# Substitutions in a minibinder against ribosomal protein uS8

The target is bacterial uS8, an RNA-binding protein of the small ribosomal subunit. Its site consists mainly of strands, with adjoining loops and part of a helix.

Target sequence: MHYDLLAKIKNAQSARKESLVTRFSKSDFEVAKILAEAGYVKDVQKRVSGHKSFIEIKLSYRGKQPGLLGFRIISKPSRRLYEGYRNLRPVKQGYGLAVLSTPKGILSNKEARKAKVGGEYLAEVW

The starting minibinder, of 65 residues: GRARELARRLFRRYGGRDLSDEDYRFFQRFLDSLDDDLDGDEAEDAALLFFRELDERKKKKKKKQ

Modelled complex:
């Protein structure tokens, strides 16, 4: 699910693709929007065709470097991990971000601190 | 592979005889963007997004002429 999306983005970047079109899920779309807002991908749109919906992600490159350099899955179905907003620490010394599932929706670590909510600590990206 | 077979089927049905070389190149880039995990029905639905965009491009071209 969330790690599938991040892995698919990494794979598409490794193939130097301009974009990626994958099946829609609300959670994946919210994660992808956080990535776009933070600049890891260029743009994210929901696309509807027939009775199905898709996420279209336009990939970002800065010269030789892909926009998404790496990620780490934190909370897993076998072991869910939750954090309070006061316990959120910088990711990669501030160069990355964390993604959380909170009562106010899927948020970055910065958004979660501003909204003063904690939640399930899904992943870190850089 | 599967993307080429899909392209041939959909192109025969929707593409017509008047696709420019530019439209073919755009179609190939679109097919390259499709997630490999899409099943046949999903891939067909996703590929129809291209043909809608192609139709819109043709309408704009005629309006400007």
């Amino acid at each position: 699910m969330h790690y599938d999306l991040l892995a698919k983005i990494k794979n598409a970047q490794s193939a130097r693709k301009e974009s990626l079109v994958t099946r829609f899920s609300k959670s994946d779309f919210e994660v992808a929007k956080i990535l776009a807002e933070a600049g890891y991908v260029k743009d994210v749109q929901k696309r509807v065709s027939g009775h199905k919906s898709f996420i279209e992600i336009k990939l970002s490159y800065r010269g030789k470097q892909p926009g998404l350099l790496g990620f780490r899955i934190i909370s897993k179905p076998s072991r869910r991990l939750y954090e309070g907003y006061r316990n959120l620490r910088p990711v990669k010394q501030g160069y990355g971000l964390a993604v959380l599932s909170t009562p106010k929706g899927i948020l970055s670590n910065k958004e979660a601190r501003k909204a003063k909510v904690g939640g399930e600590y899904l992943a870190e990206v850089w | 592979g599967r993307a080429r077979e899909l392209a041939r089927r959909l192109f025969r049905r929707y593409g017509g005889r008047d696709l420019s070389d530019e439209d073919y190149r755009f179609f190939q880039r679109f097919l390259d963007s499709l997630d490999d995990d899409l099943d046949g029905d999903e891939a067909e639905d996703a590929a129809l997004l291209f043909f809608r965009e192609l139709d819109e491009r043709k309408k704009k071209k005629k309006k400007k002429q």

Binder helix 2 and the following loop lie along target K17 to R23 and reach target K8, while helix 3 faces target R47 to F54. All structures and effects here come from computation, not experiment.

Each step modifies the best design so far, called the working design. Residues belong to the binder unless marked as the target's.

## Step 1: D45->E + E53->D

The binder with D45->E + E53->D is predicted to bind the target more avidly than the starting design. E45 gives up a salt bridge to target K52 but adds packing and a hydrogen bond to target S49. D53 forms a salt bridge with target R47, which E53 only grazed. Either change could explain the gain, and both enter the working design.

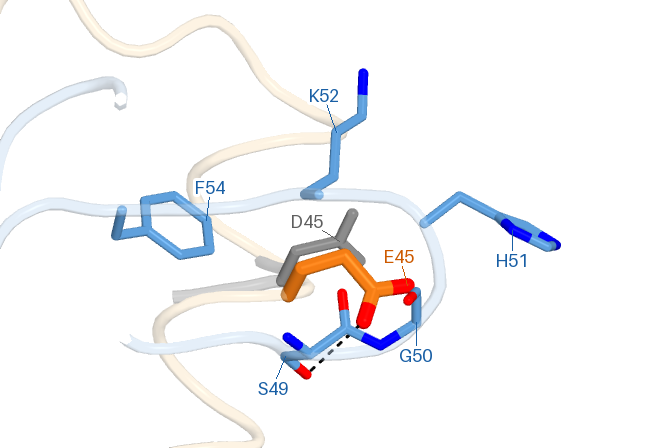
D45->E, with the old side chain gray, the new one orange, and target residues including S49, K52 and F54 blue. Only one of the repeated predictions is pictured each time, with dashes for its possible hydrogen bonds; the description keeps to bonds found in a majority of the models.

## Step 2: R29->S + E42->Y

For the R29->S + E42->Y variant, the computed affinity declines. Serine loses the salt bridge from R29 to target E18. Tyrosine rests against target R23, K52 and F54 but cannot pair charges with that arginine as E42 did. The added packing apparently fails to replace the ion pairs, and the variant is dropped.

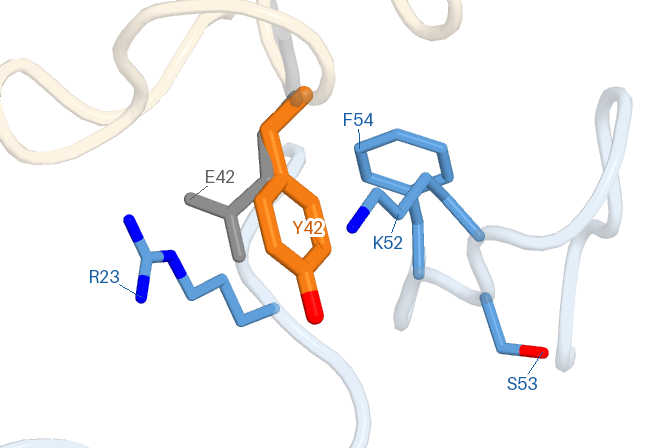
E42->Y beside target R23, K52 and F54.

## Step 3: E42->D + R52->P

The predicted outcome of E42->D + R52->P is a large loss of binding. D42 pairs with both target R23 and K52, but P52 loses the hydrogen bond to the backbone of target V48, and the bridge from D53 to target R47 disappears. Proline may distort helix 3, although its effect is not isolated. Neither substitution is kept.

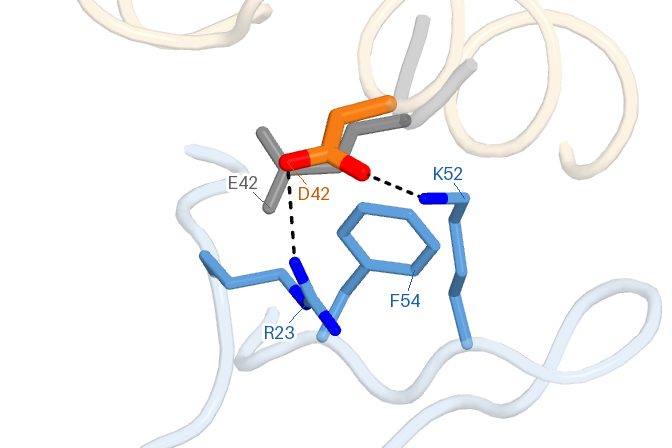
E42->D with target R23, K52 and F54.

## Step 4: D35->P + D53->T

When D35->P + D53->T goes into the binder, modelled affinity falls sharply. The variant cannot be placed reliably on the target, so its contacts are unknown. D35 had bridged to target K8 and hydrogen-bonded to target V21 and T22, while D53 paired with target R47. Removing both charges and constraining the loop plausibly costs these interactions. The working design stands.

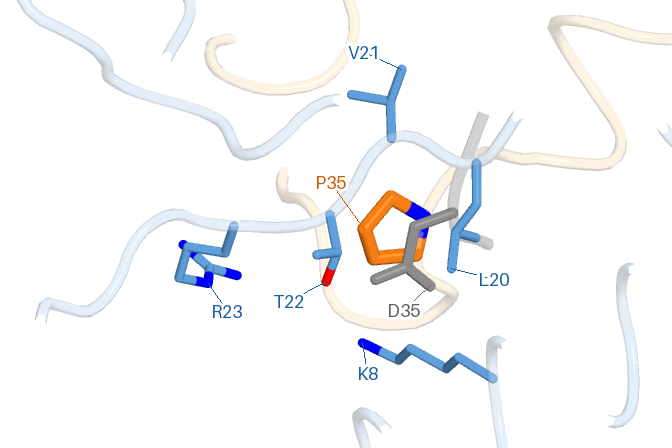
D35->P near target K8, V21 and T22.

## Step 5: E45->S + A46->F

Compared with the working design, E45->S + A46->F is predicted to reduce affinity. Serine keeps the backbone hydrogen bond to target S49 but loses the other contacts with it. F46 reaches target V21 and R47 as well as target F54, yet R52 loses its bond to target V48. The ring may displace the helix, and the pair is set aside.

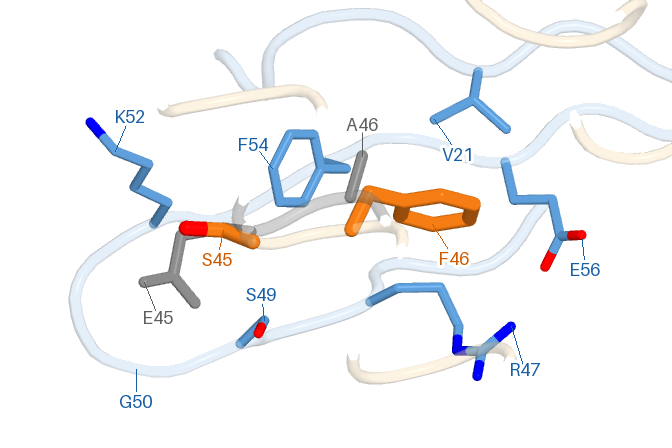
E45->S + A46->F among target V21, R47, S49, K52 and F54.

## Step 6: L38->T + E45->F

Given L38->T + E45->F, the variant is expected to fall far short of the working design in binding, and it is discarded. No dependable bound arrangement emerges. Threonine may be too small to replace L38 against target R23 and F54, and phenylalanine has no side-chain group to hydrogen-bond with target S49.

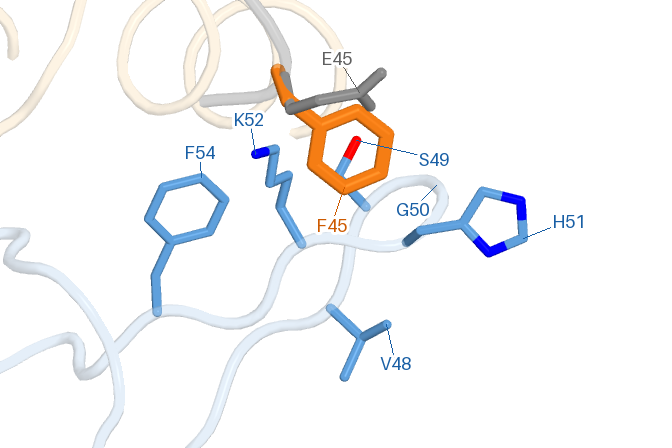
E45->F, overlaid on the earlier design's pose, near target S49, K52 and F54.

## Step 7: L19->F + D53->K

The binder with L19->F + D53->K is expected to bind less avidly than the working design. Position 19 has no lasting target contact in either form. K53 finds a salt bridge with target E56 but puts a positive charge beside target R47, the former partner of D53. That repulsion is a plausible cause, and neither change is adopted.

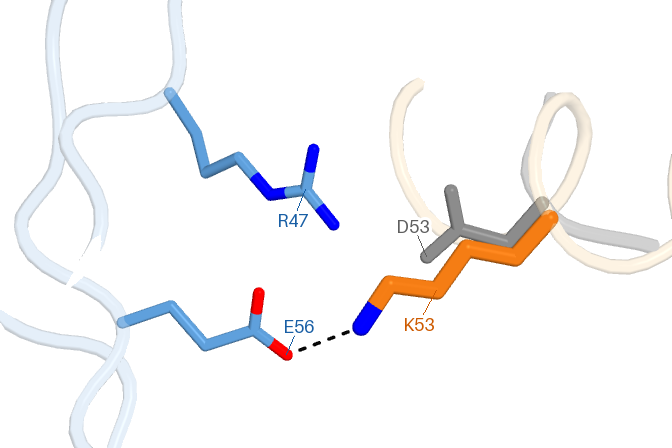
D53->K with target R47 and E56.

## Step 8: E45->N + L49->Q

For the E45->N + L49->Q variant, predicted affinity declines steeply. N45 loses packing and a hydrogen bond at target S49. Where L49 sat against target R47 and S49, the polar glutamine only brushes the surface. A new hydrogen bond from R52 to target S49 seems insufficient compensation, and the working design is unchanged.

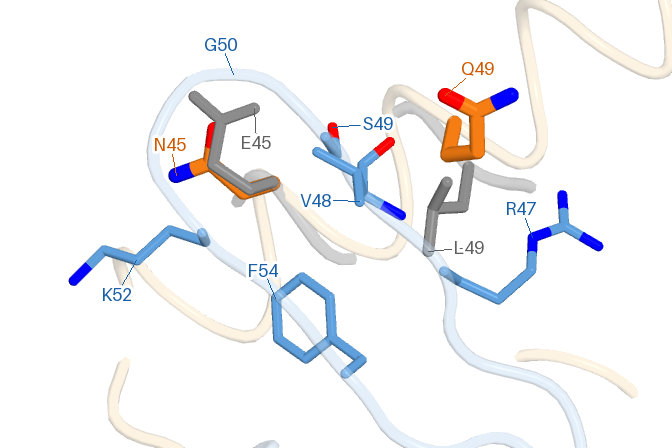
E45->N + L49->Q facing target R47, S49, K52 and F54.

## Step 9: R4->K + E45->S

The computed outcome of R4->K + E45->S is no real change in binding, so the pair is not kept. Neither residue at position 4 engages the target, and S45 sheds the same contacts as before. Those contacts therefore look dispensable, which points toward A46->F in step 5 and L49->Q in step 8 as the costlier substitutions.

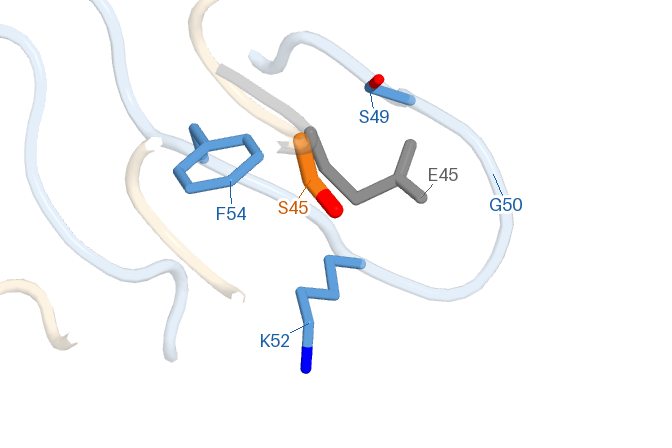
E45->S beside target S49, K52 and F54.

## Step 10: L38->Y + L49->I

With L38->Y + L49->I in the binder, predicted affinity falls greatly, and the pair is rejected. The modelled complex is too uncertain to supply contacts. Tyrosine may crowd the space L38 fills beside target R23 and F54, while the beta-branched isoleucine may fit poorly against target R47 and S49.

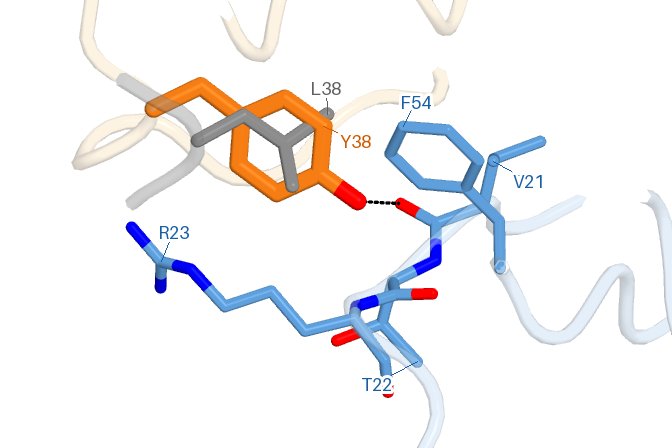
L38->Y near target V21, T22, R23 and F54.

## Step 11: G1->S + L48->N

Relative to the working design, G1->S + L48->N is predicted to enhance affinity. Position 1 makes no persistent contact, and position 48 only skims target S49 before and after. The contacts do not explain the gain. Both substitutions are carried forward.

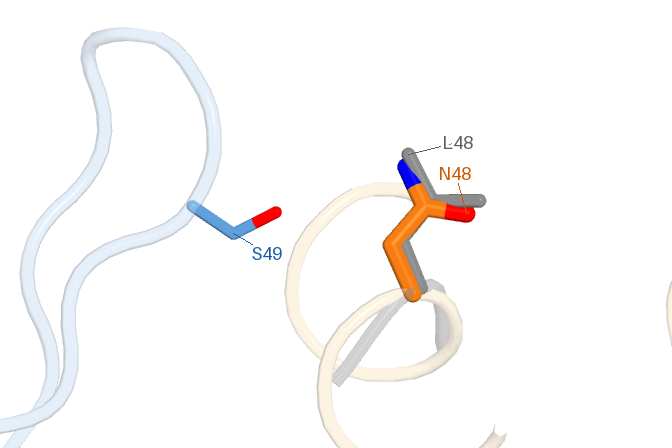
L48->N beside target S49.

## Step 12: S33->D + L49->V

Given S33->D + L49->V, binding is expected to be much weaker than that of the working design. D33 retains the main-chain bond to target V21 and adds a hydrogen bond to target S19. However, L49 now lies against target R47, S49 and F54, and valine reaches only the arginine. Lost packing is the likelier cause, and the variant is dropped.

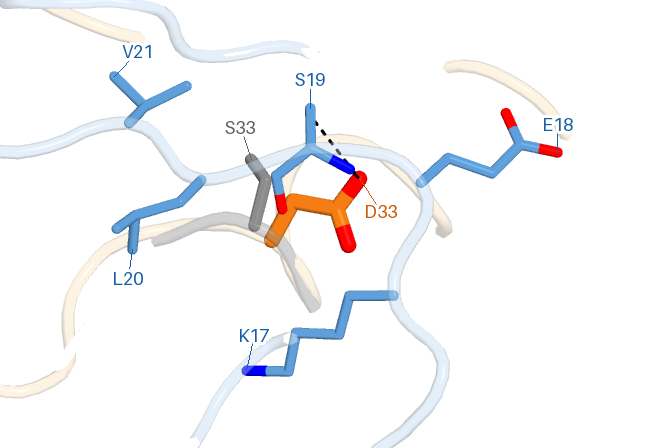
S33->D along target K17 to V21.

## Step 13: A3->P + E5->R

The binder with A3->P + E5->R should, by prediction, bind more avidly than the working design. Both positions lie early in helix 1, where proline is generally easier to accommodate than in mid-helix. Neither holds a target contact before or after, leaving the gain unexplained. Both substitutions join the working design.

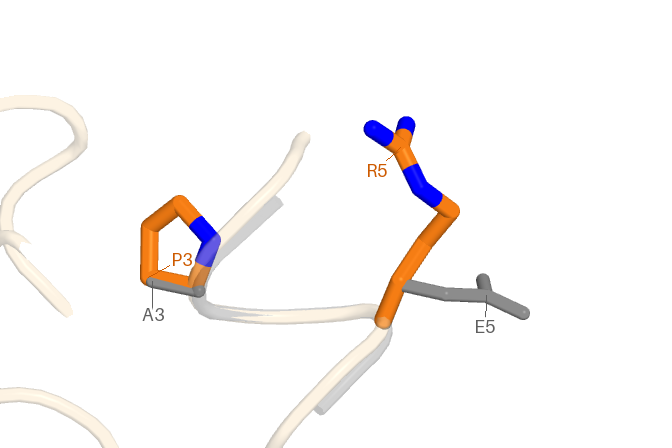
A3->P + E5->R, with no target residue close enough to draw.

## Step 14: L34->I + L38->V

For the L34->I + L38->V variant, modelled affinity declines sharply. Position 34 stays in marginal contact with target V21. V38 touches target T22 but no longer covers target R23 and F54, suggesting that this loop position needs the reach of leucine. Both leucines stay.

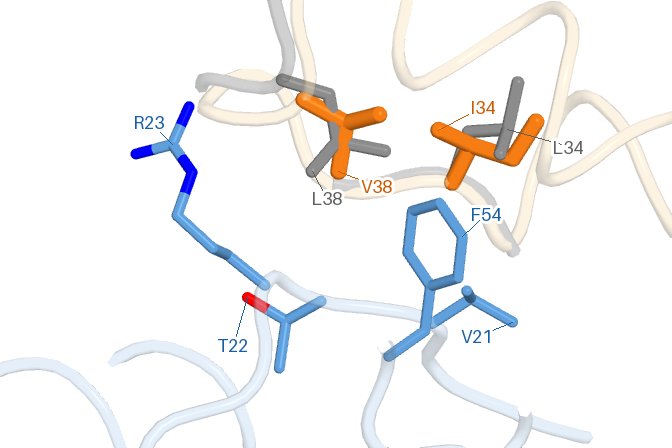
L34->I + L38->V with target V21, T22, R23 and F54.

## Step 15: R4->V + D35->E

The expected outcome of R4->V + D35->E is a large loss of binding. Valine removes a positive charge that now sits near target K17, which ought to be harmless. E35 keeps the main-chain bond to target V21 but loses the salt bridge to target K8 and the hydrogen bond to target T22. Its extra methylene probably misplaces the carboxylate. Neither change is retained.

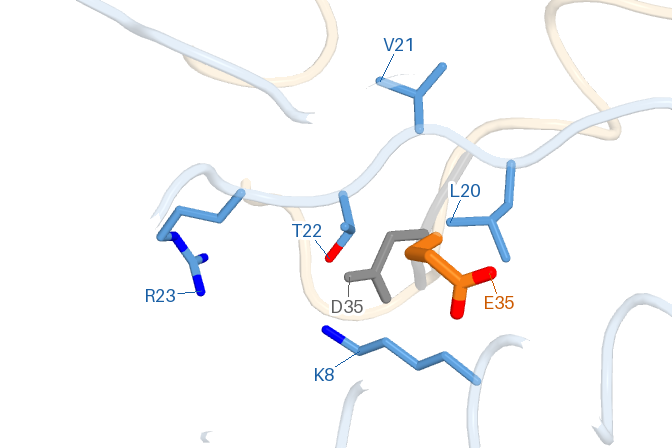
D35->E beside target K8, V21 and T22.

## Step 16: S33->Q + N48->T

When S33->Q + N48->T is introduced, computed affinity falls steeply. Q33 keeps the contacts with target S19 and V21, and T48, like asparagine, only grazes target S49. Elsewhere, E42 stops packing against target R23 and F54. The local contacts offer no clear explanation, and the working design stands.

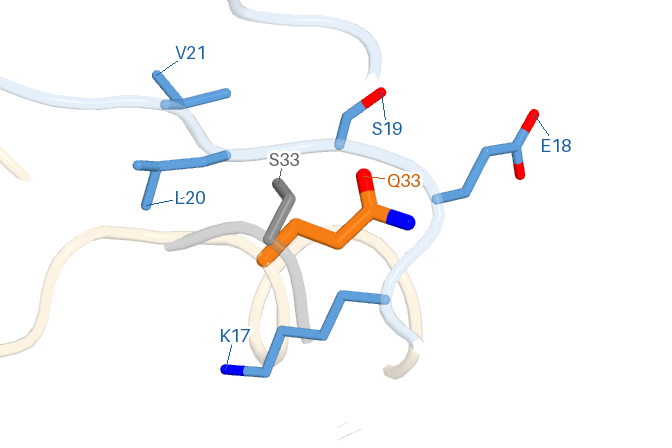
S33->Q along target K17 to V21.

## Step 17: R4->V + L49->S

Compared with the working design, R4->V + L49->S is predicted to reduce affinity greatly. V4 again removes the charge near target K17. Serine hydrogen-bonds to target R47 but surrenders the leucine's packing on target R47, S49 and F54. A polar bond appears to be a poor exchange for that nonpolar surface, and the pair is discarded.

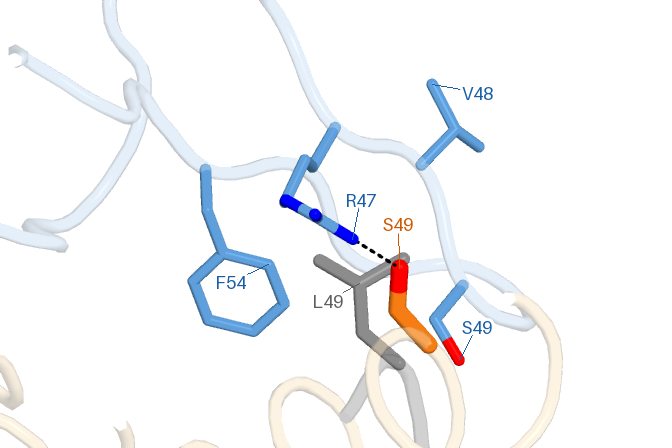
L49->S facing target R47, V48, S49 and F54.

## Step 18: R4->Y + D35->I

Given R4->Y + D35->I, the variant is expected to fall far short of the working design in binding. Y4 has no stable target contact. I35 lies against target K8, L20 and T22 and keeps the main-chain bond, but cannot make the polar side-chain interactions of aspartate. As in step 15, their loss probably matters most, and the variant is set aside.

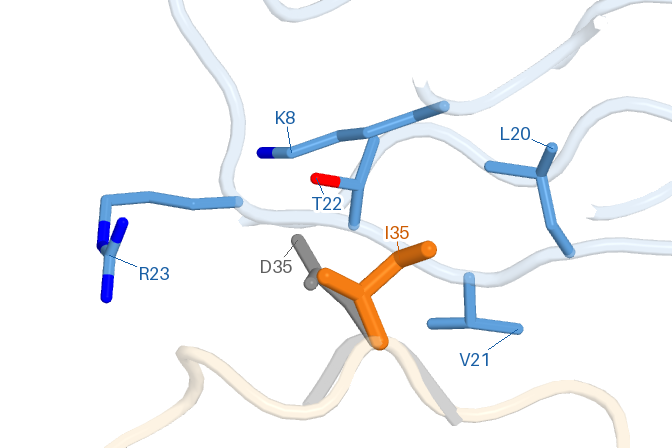
D35->I near target K8, L20, V21 and T22.

## Step 19: L6->V + A47->L

The binder with L6->V + A47->L is predicted to bind more avidly than the working design. Neither position 6 in helix 1 nor position 47 in helix 3 engages the target, before or after. Packing within the binder may shift, but the interface contacts do not account for the gain. Both substitutions are kept.

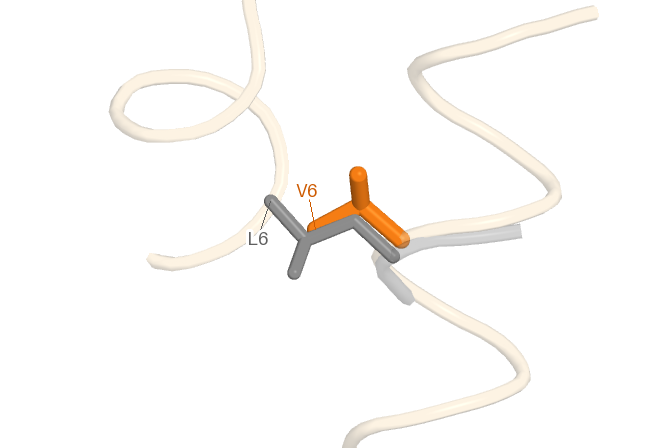
L6->V, with no target residue near enough to show.

## The resulting design

The best design overall carries G1->S + A3->P + E5->R + L6->V + D45->E + A47->L + L48->N + E53->D and is predicted to bind far more strongly than the start.

Final sequence: SRPRRVARRLFRRYGGRDLSDEDYRFFQRFLDSLDDDLDGDEAEEALNLFFRDLDERKKKKKKKQ

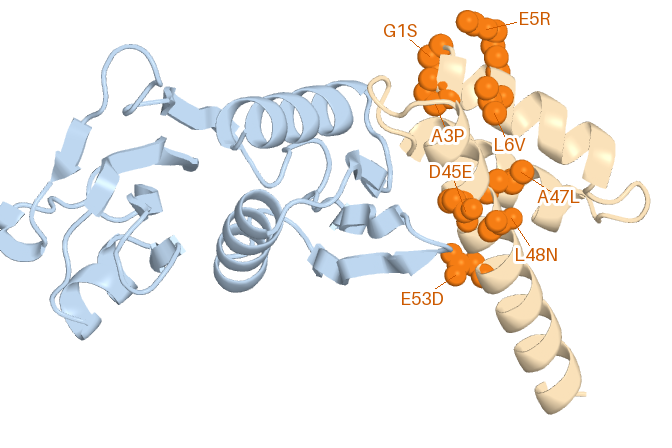
The final complex, with the target pale blue, the binder pale orange and side chains that differ from the start as orange spheres.

## What this target wants from a binder

Because substitutions came in pairs, preferences at single positions are inferences. In the binder's loop, the predictions favor aspartate at 35, whose short acidic side chain suits target K8 and T22, and leucine at 38, against target R23 and F54. Small S33 and D35 both bond through their main chains to target V21. In helix 3, they favor leucine at 49, across target R47, S49 and F54, and alanine over a bulky ring at 46. Position 45 is more forgiving, accepting serine as well as glutamate.

Around these contacts, the favored designs match charges: R29 with target E18, D37 with target K8, E42 with target R23 and D53 with target R47. Positions with little or no target contact are also worth varying. The predictions argue against replacing D35, resizing either interface leucine or making it polar, placing a positive charge beside target R47, and introducing proline within helix 3.